Fitting a minibinder to a DUF523 domain-containing protein

A surface that mixes oily and polar groups poses a chemical problem: a binder must cover the hydrocarbon without stranding charges or hydrogen-bonding groups away from water. The site on this target, a DUF523 domain-containing protein from Bacillota, was such a surface, with leucine, valine and tyrosine lying among lysine, glutamate and threonine on its helices. Every structure and binding outcome described here was computed, not measured.

Target sequence: MFLVSSCLCGNKCRYDGSIVDPKSHPTVWDLIQKGQVVPVCPEVLGGLPVPRSPAEISGGTGSSVLEGKARVVNRAGQEVTENYCMGSKRGLVIGLQTGCNAAILKSRSPACGLGLIYDGTFSGNTIEGDGVFAALLKTYGFKVFSEENFGLTNKYGAEGGI

Starting minibinder, 70 residues: NEEDEHAIALPILFLLGPYSPKELKKMNLKEAKKKLKEFSKEEKILAKEFRKLPRAKEMGRNFYEEYIKQ

Predicted structure:
């Protein structure tokens, strides 16, 4: 069973209300058809609306937010840190209850970003780090992928193959 | 010992309670045990269920070390 960012599953949960065709990610689509996906949206689970103002982590990474050293702020200047933390916790609980040990997360999001996240300036600049949900899942021993790298691991097996 | 008991209690309070890591850092063992006893019937059932997971001790210790103990 895989935890998958809900927007990758074709659900209307992105900040702008757009819907992504899940067939655009063939390896995710295959898992959906096999009934091996548990869709979660940390932002919606945390009480944020669709559509909503886009947000970035300010002052660090998702780990920094979990430590209380950074904030999540939207473009309108509102702090949404509590929404991201609660939604990430709720997503983790769902993953544990459903027996998931792996996740496929939407790239660059302040919750789901893996390896690269926006830097809080709303300028397109990125830093190395994980989103709030991705960081929490890693701490709990989940194997975490993005939509950008999951298909590559299927070609070569586990990440870090030849 | 007291650190080991924290490493068991605080991750469960994080997972099932309304507490942030910052709030849990300030919570002594006596308060943590009190809050666990105040869990609802459903929360107590879930806490037992999560403690039975194959890697529950390791997962809780990782969270404690990374976000609480520092």
């Amino acid at each position: 069973m895989f935890l998958v960012s809900s927007c990758l599953c074709g659900n209307k949960c992105r900040y702008d209300g757009s819907i992504v065709d899940p067939k655009s990610h063939p390896t995710v689509w295959d898992l959906i058809q096999k009934g091996q996906v548990v869709p979660v949206c940390p932002e919606v689970l945390g009480g944020l609306p669709v559509p909503r103002s886009p947000a970035e982590i300010s002052g660090g990474t998702g780990s920094s937010v979990l430590e209380g050293k950074a904030r999540v702020v939207n473009r309108a200047g509102q702090e949404v840190t509590e929404n991201y933390c609660m939604g990430s916790k709720r997503g983790l609980v769902i993953g544990l209850q459903t027996g998931c040990n792996a996740a496929i997360l939407k790239s660059r999001s302040p919750a789901c970003g893996l390896g690269l996240i926006y830097d809080g300036t709303f300028s397109g600049n990125t830093i190395e780090g994980d989103g709030v949900f991705a960081a929490l899942l890693k701490t709990y021993g989940f194997k975490v992928f993005s939509e950008e790298n999951f298909g590559l691991t299927n070609k070569y097996g586990a990440e870090g193959g030849i | 010992n007291e650190e080991d008991e924290h490493a068991i209690a605080l991750p469960i309070l994080f997972l099932l309670g309304p507490y942030s890591p910052k709030e849990l850092k300030k919570m002594n063992l006596k308060e943590a045990k009190k809050k666990l006893k105040e869990f609802s019937k459903e929360e107590k059932i879930l806490a037992k269920e999560f403690r039975k997971l194959p890697r529950a001790k390791e997962m809780g210790r990782n969270f404690y070390e990374e976000y609480i103990k520092q």

In the starting model, the binder's first helix set Phe14 against the target's Lys89 and Leu136, and Leu15 against Leu92 and Val93. Its fourth helix brought Phe50 to the target's Leu96 and Gln97, while its fifth lay along target residues Thr139 and Tyr140. This binder served as the current lead until a design improved on it and became the basis for further replacements.

The first design, L15W/Y67Q, was predicted to weaken binding. The binder's Leu15 had rested on target Leu92 and Val93, and its Tyr67 had hydrogen-bonded to target Ser63 while touching Leu66, Glu67 and Thr139. The variant could not be placed reliably on the target. Crowding by tryptophan and loss of the tyrosine ring were both possible causes.

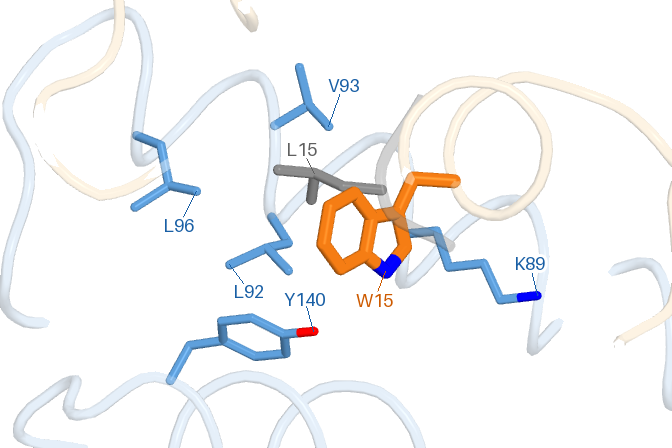
L15W, with the old side chain in gray, the new one in orange, and target residues including Leu92 and Val93 in blue. Only one of the repeated predictions is pictured each time, with dashes for its possible hydrogen bonds; the text goes by what most predictions agree on, which may be fewer bonds.

L15I/P18G brought a large predicted loss. The binder's Pro18, in the loop after the first helix, had only grazed target Lys89, and no dependable model of the new complex emerged. Glycine may have loosened the loop, or isoleucine may have fitted less well than leucine.

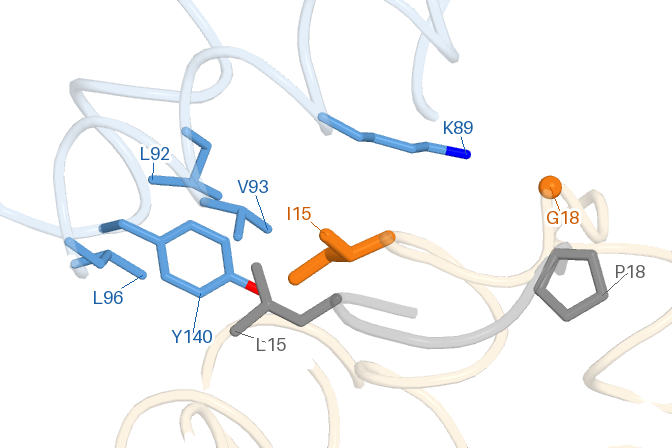
L15I/P18G near target Lys89, Leu92 and Val93.

With L15I/G17T, computed binding stayed about level, and the current lead was kept. The binder's Ile15 still met target Leu92 but exchanged Val93 for Tyr140. Its loop residue Thr17 preserved glycine's hydrogen bond to target Lys89, which used the binder's backbone. Isoleucine could therefore be accommodated, casting some suspicion on P18G in the preceding design.

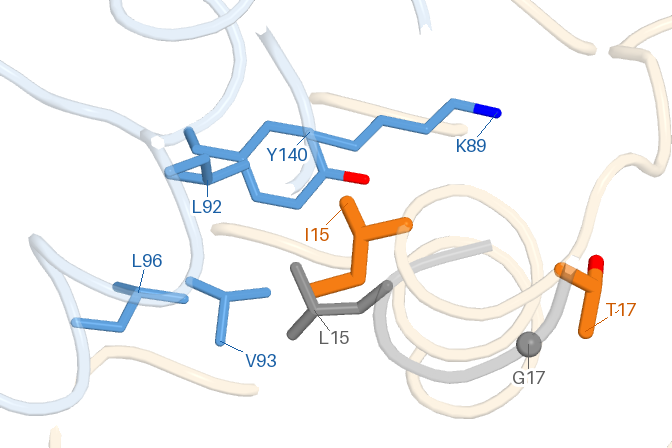
L15I/G17T with target Lys89, Leu92, Val93 and Tyr140.

A7D was computed to be favorable and entered the current lead. Neither alanine nor aspartate at this first-helix position made lasting contact with the target. Elsewhere, the binder's Leu15 reached target Tyr140, while its Phe63 and Tyr67 lost some packing. These contacts did not explain the result.

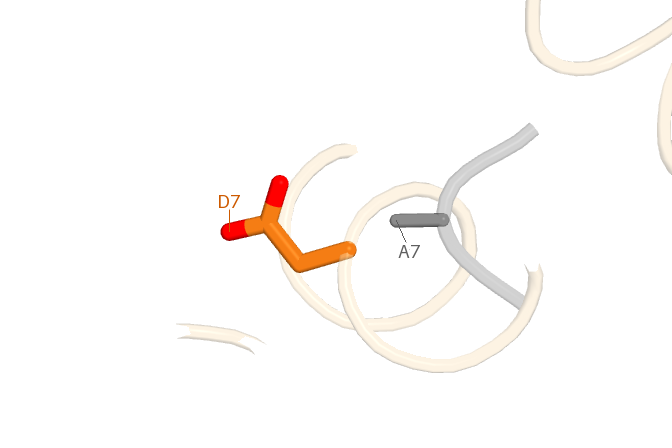
A7D, with no target residue near enough to be drawn.

Computed binding went down sharply with F14Y/R55F. The binder's Phe14 had lain against target Leu66 and Lys89, and its loop residue Arg55 against target Gly141. The new binding arrangement was uncertain. A buried hydroxyl can be costly, as can an exposed aromatic ring in place of a charge, so either replacement could have been responsible.

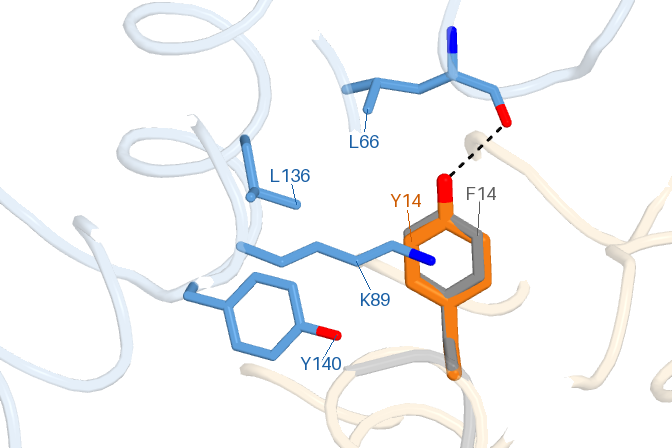
F14Y among target Leu66, Lys89, Leu136 and Tyr140.

P11A/E66N gave a predicted gain, and both replacements were carried forward. In the binder's first helix, Ala11 kept proline's packing and backbone hydrogen bond with target Tyr140. In the fifth, Asn66 gave up glutamate's hydrogen bond to target Thr139, but the binder's Phe63 and Tyr67 regained contact with Tyr140 and Thr139, respectively. Alanine may have steadied the helix, and removing a negative charge near target Glu67 may have eased repulsion; neither effect was isolated.

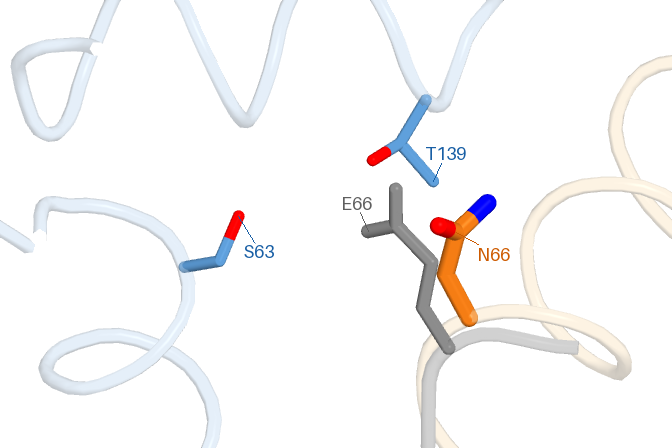
E66N beside target Ser63 and Thr139.

L46V/R55K was predicted to be tolerated, with no clear change, and was not adopted. Shortening the binder's fourth-helix Leu46 left only faint contact with target Val93 and Gln97, and Lys55 lacked arginine's hydrogen bond to the backbone of target Gly141. The binder's Asn62 also lost its bond to target Thr139. A new hydrogen bond from binder Glu49 to target Gln97 may have partly compensated.

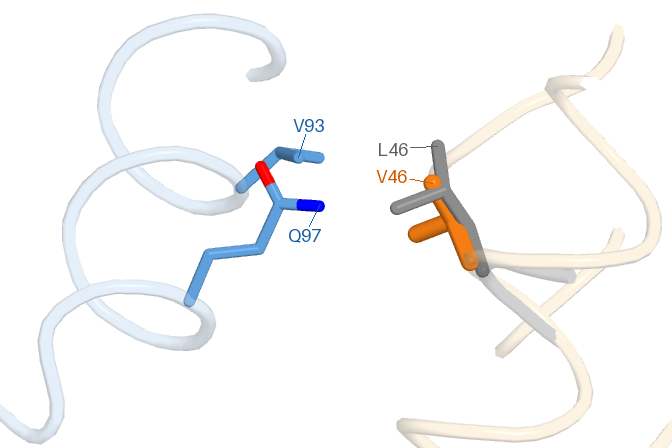
L46V next to target Val93 and Gln97.

P21S/F50Y was computed to be strongly unfavorable. The binder's Pro21, in the second helix, had touched target Glu67, and its Phe50 had by then settled against target Leu96 and Tyr140. The variant had no trustworthy placement. A hydroxyl might have suited that oily patch poorly, although losing proline's rigidity could also have mattered.

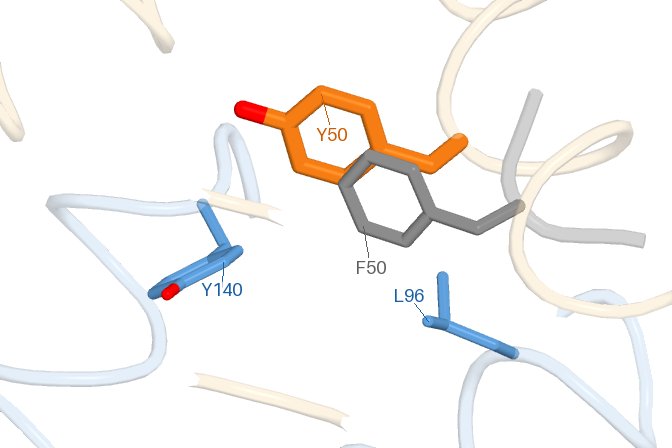
F50Y with target Leu96 and Tyr140.

A large predicted loss also followed F14Y/L16V. The binder's Phe14 had been surrounded by target Leu66, Lys89, Leu136 and Tyr140, whereas its Leu16 only brushed Val93. Again the complex could not be modelled with confidence. Both designs containing Tyr14 had fared badly, suggesting that the pocket lacked room or a partner for a hydroxyl, though each carried another replacement.

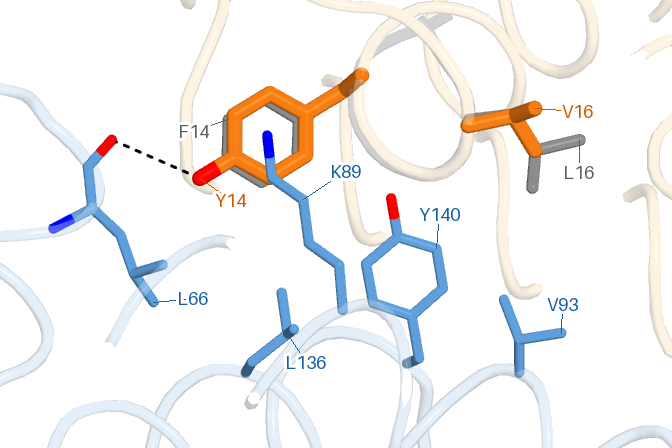
F14Y/L16V near target Leu66, Lys89, Val93, Leu136 and Tyr140.

L16Y/G17Q was predicted to be highly damaging. The binder's Tyr16 now leaned on target Val93, but its Leu46 lost contact with that same residue, and Gln17 remained at the fringe of target Lys89. The ring may have displaced existing packing, or the loop may have accommodated glutamine less well than glycine or threonine. Adding a contact did not ensure a better design.

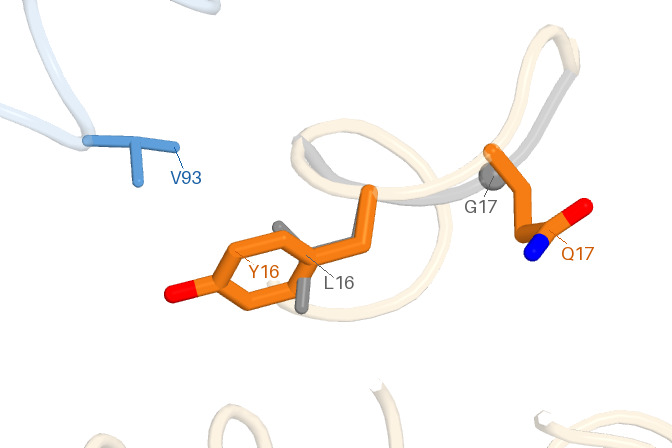
L16Y/G17Q beside target Val93.

L15V alone was predicted to weaken binding greatly. The binder's Leu15 had spanned target Lys89, Leu92, Val93 and Tyr140; valine retained Leu92 and Tyr140 but lost the others. Valine is a carbon smaller than both leucine and the once-tolerated isoleucine, so it probably underfilled this hydrophobic patch.

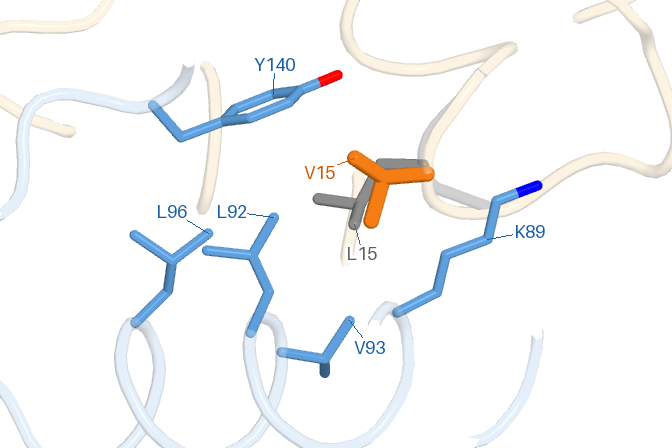
L15V among target Lys89, Leu92, Val93 and Tyr140.

For A11I/P21Y, computed binding went down steeply. The binder's Ala11 had sat against target Tyr140, close enough for a backbone hydrogen bond, and its Pro21 against target Glu67. Both replacements added bulk and might have obstructed that approach, but there was no reliable bound model to confirm it.

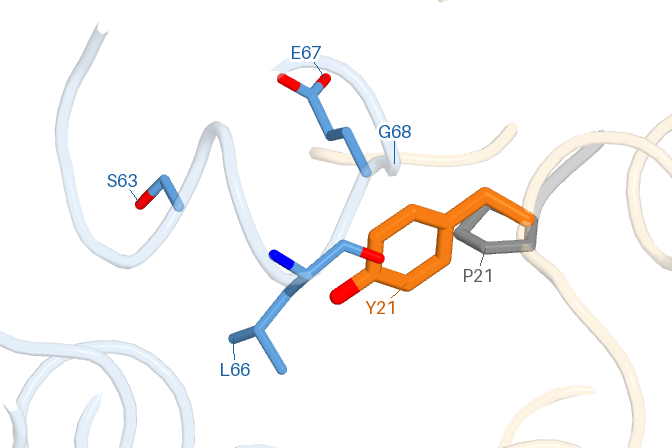
P21Y overlaid on the earlier design's pose, near target Ser63, Leu66 and Glu67.

F14Q/F50D produced a heavy predicted loss. These binder rings had both touched target Tyr140, with Phe14 also covering Leu66 and Leu136, and Phe50 covering Leu96. The variant found no convincing position. Polar side chains were probably poor substitutes against so much hydrocarbon, though their separate costs remained unknown.

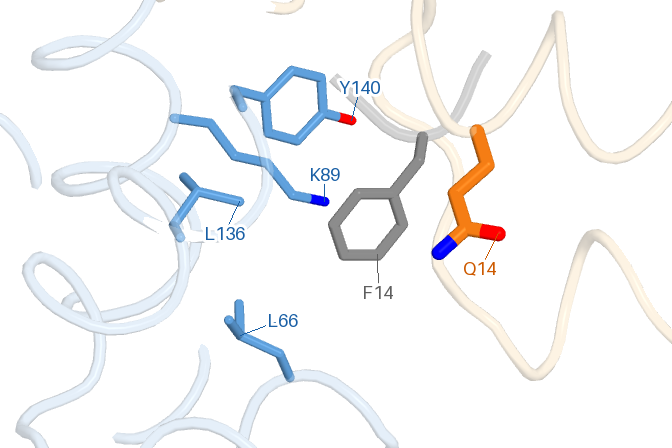
F14Q superimposed on the earlier design's pose, with target Leu66, Lys89, Leu136 and Tyr140.

L15F/R55M was computed to be very unfavorable. It altered the binder leucine that lay on target Leu92 and Val93 and removed the arginine that bonded to target Gly141, leaving the new contacts uncertain. Since that bond had been lost in an earlier design with little net effect, an ill-fitting ring at position 15 seemed the likelier cause.

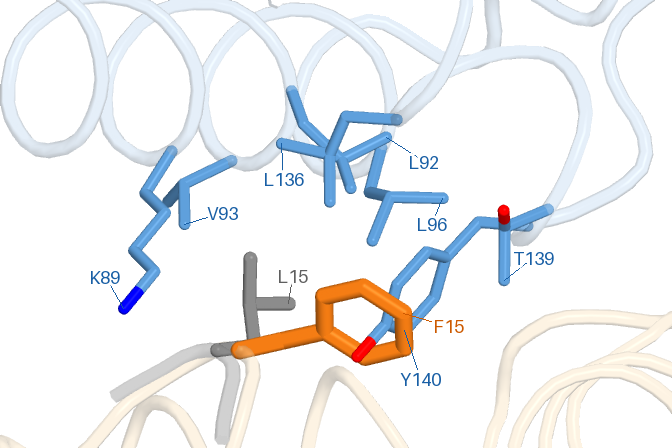
L15F laid onto the earlier design's pose, near target Leu92, Val93, Leu96 and Tyr140.

L46M/Y67L was predicted to strengthen binding and became the current lead. The binder's Leu67 kept tyrosine's contacts with target Glu67 and Thr139, though not Leu66, while Met46 only skimmed target Val93 and Gln97. The binder's Met59 gained packing against target Leu96, and its Phe63 formed a backbone-to-backbone hydrogen bond with Thr139, although its Pro21, Arg55 and Asn62 lost contacts. The fifth helix may have settled more favorably, but neither replacement could be credited alone.

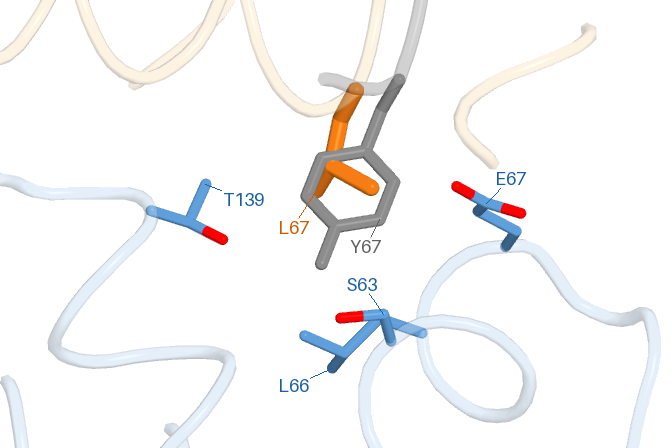
Y67L beside target Ser63, Leu66, Glu67 and Thr139.

With M46L/N66K, computed binding went up again, and both replacements were kept. The binder's restored Leu46 sat against target Val93 and Gln97 once more. Its Lys66 reached target Lys138 as well as Thr139, and its Asn62 hydrogen-bonded to the backbone of both. Because the two lysines carried like charges, any benefit from their contact plausibly came from their long hydrocarbon stems. The restored leucine could equally have contributed.

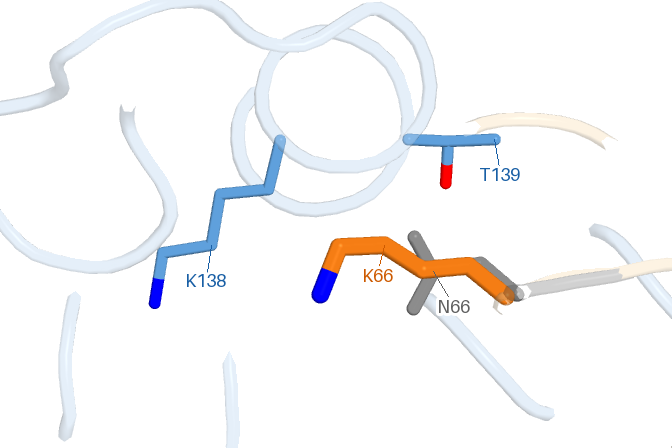
N66K with target Lys138 and Thr139.

L15I/M59F was predicted to be severely damaging. The binder's Leu15 had occupied its patch around target Leu92, and its fifth-helix Met59 had touched target Leu96. No secure placement was found afterward. A rigid ring may not have fitted where flexible methionine did, although isoleucine's earlier tolerance need not have held in this background.

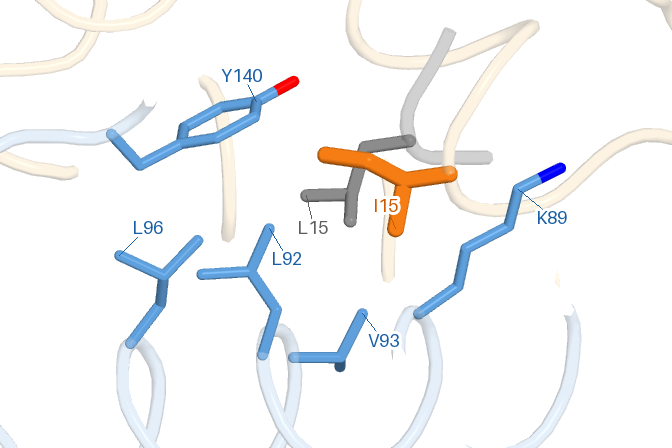
L15I near target Lys89, Leu92, Val93, Leu96 and Tyr140.

N62G resulted in a predicted loss. The binder's Asn62 had hydrogen-bonded to the backbone of target Lys138 and Thr139, whereas glycine scarcely reached Thr139. New packing between binder Met59 and target Tyr140 did not make up the difference. The missing amide was a likely cause, perhaps together with glycine's tendency to destabilize helices.

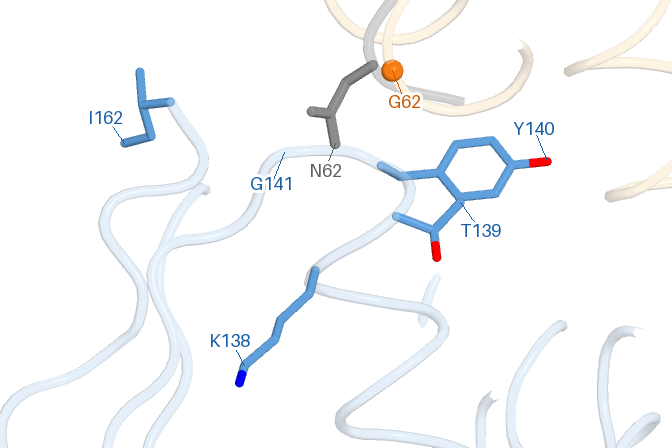
N62G beside target Lys138, Thr139, Tyr140 and Gly141.

The best design overall was the one produced by M46L/N66K. It differed from the start by A7D/P11A/E66K/Y67L, had a confidently modelled interface, and was predicted to bind far better.

Final sequence: NEEDEHDIALAILFLLGPYSPKELKKMNLKEAKKKLKEFSKEEKILAKEFRKLPRAKEMGRNFYEKLIKQ

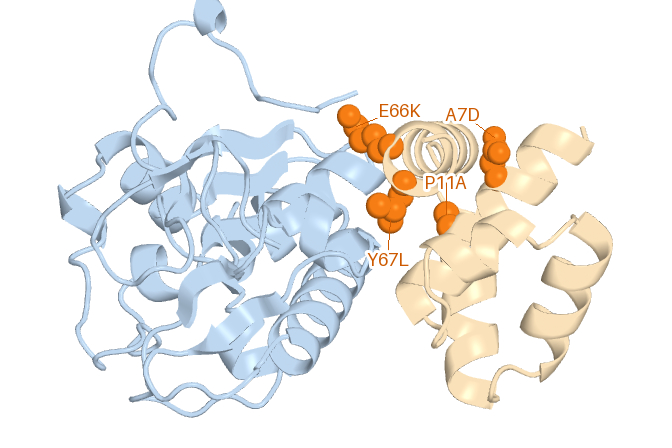
The whole final complex, with the target in pale blue, the binder in pale orange, and side chains that differ from the start as orange spheres.

For this target, the predictions favored a closely fitted hydrophobic center: binder Phe14 against target Leu66, Lys89, Leu136 and Tyr140; Leu15 across target Lys89, Leu92, Val93 and Tyr140; and Phe50 against target Leu96 and Tyr140. A small Ala11 and the nonpolar Leu46, Leu53 and Met59 completed that face of the binder. Along the fifth helix, they favored an amide at position 62 to bond with the target backbone, a long lysine at 66 and a leucine at 67, all gathered around target Thr139. Aspartate at binder position 7 was also favored, for no evident reason in the contacts.

The clearest things to avoid, each computed as a lone replacement, were shrinking the binder's Leu15 to valine and stripping the side chain from its Asn62. Less certainly, because the replacements came in pairs, the predictions disfavored aromatic rings at binder positions 15 and 59, polar groups at 14 and 50, added bulk at 11 and 16, and loss of the prolines at 18 and 21.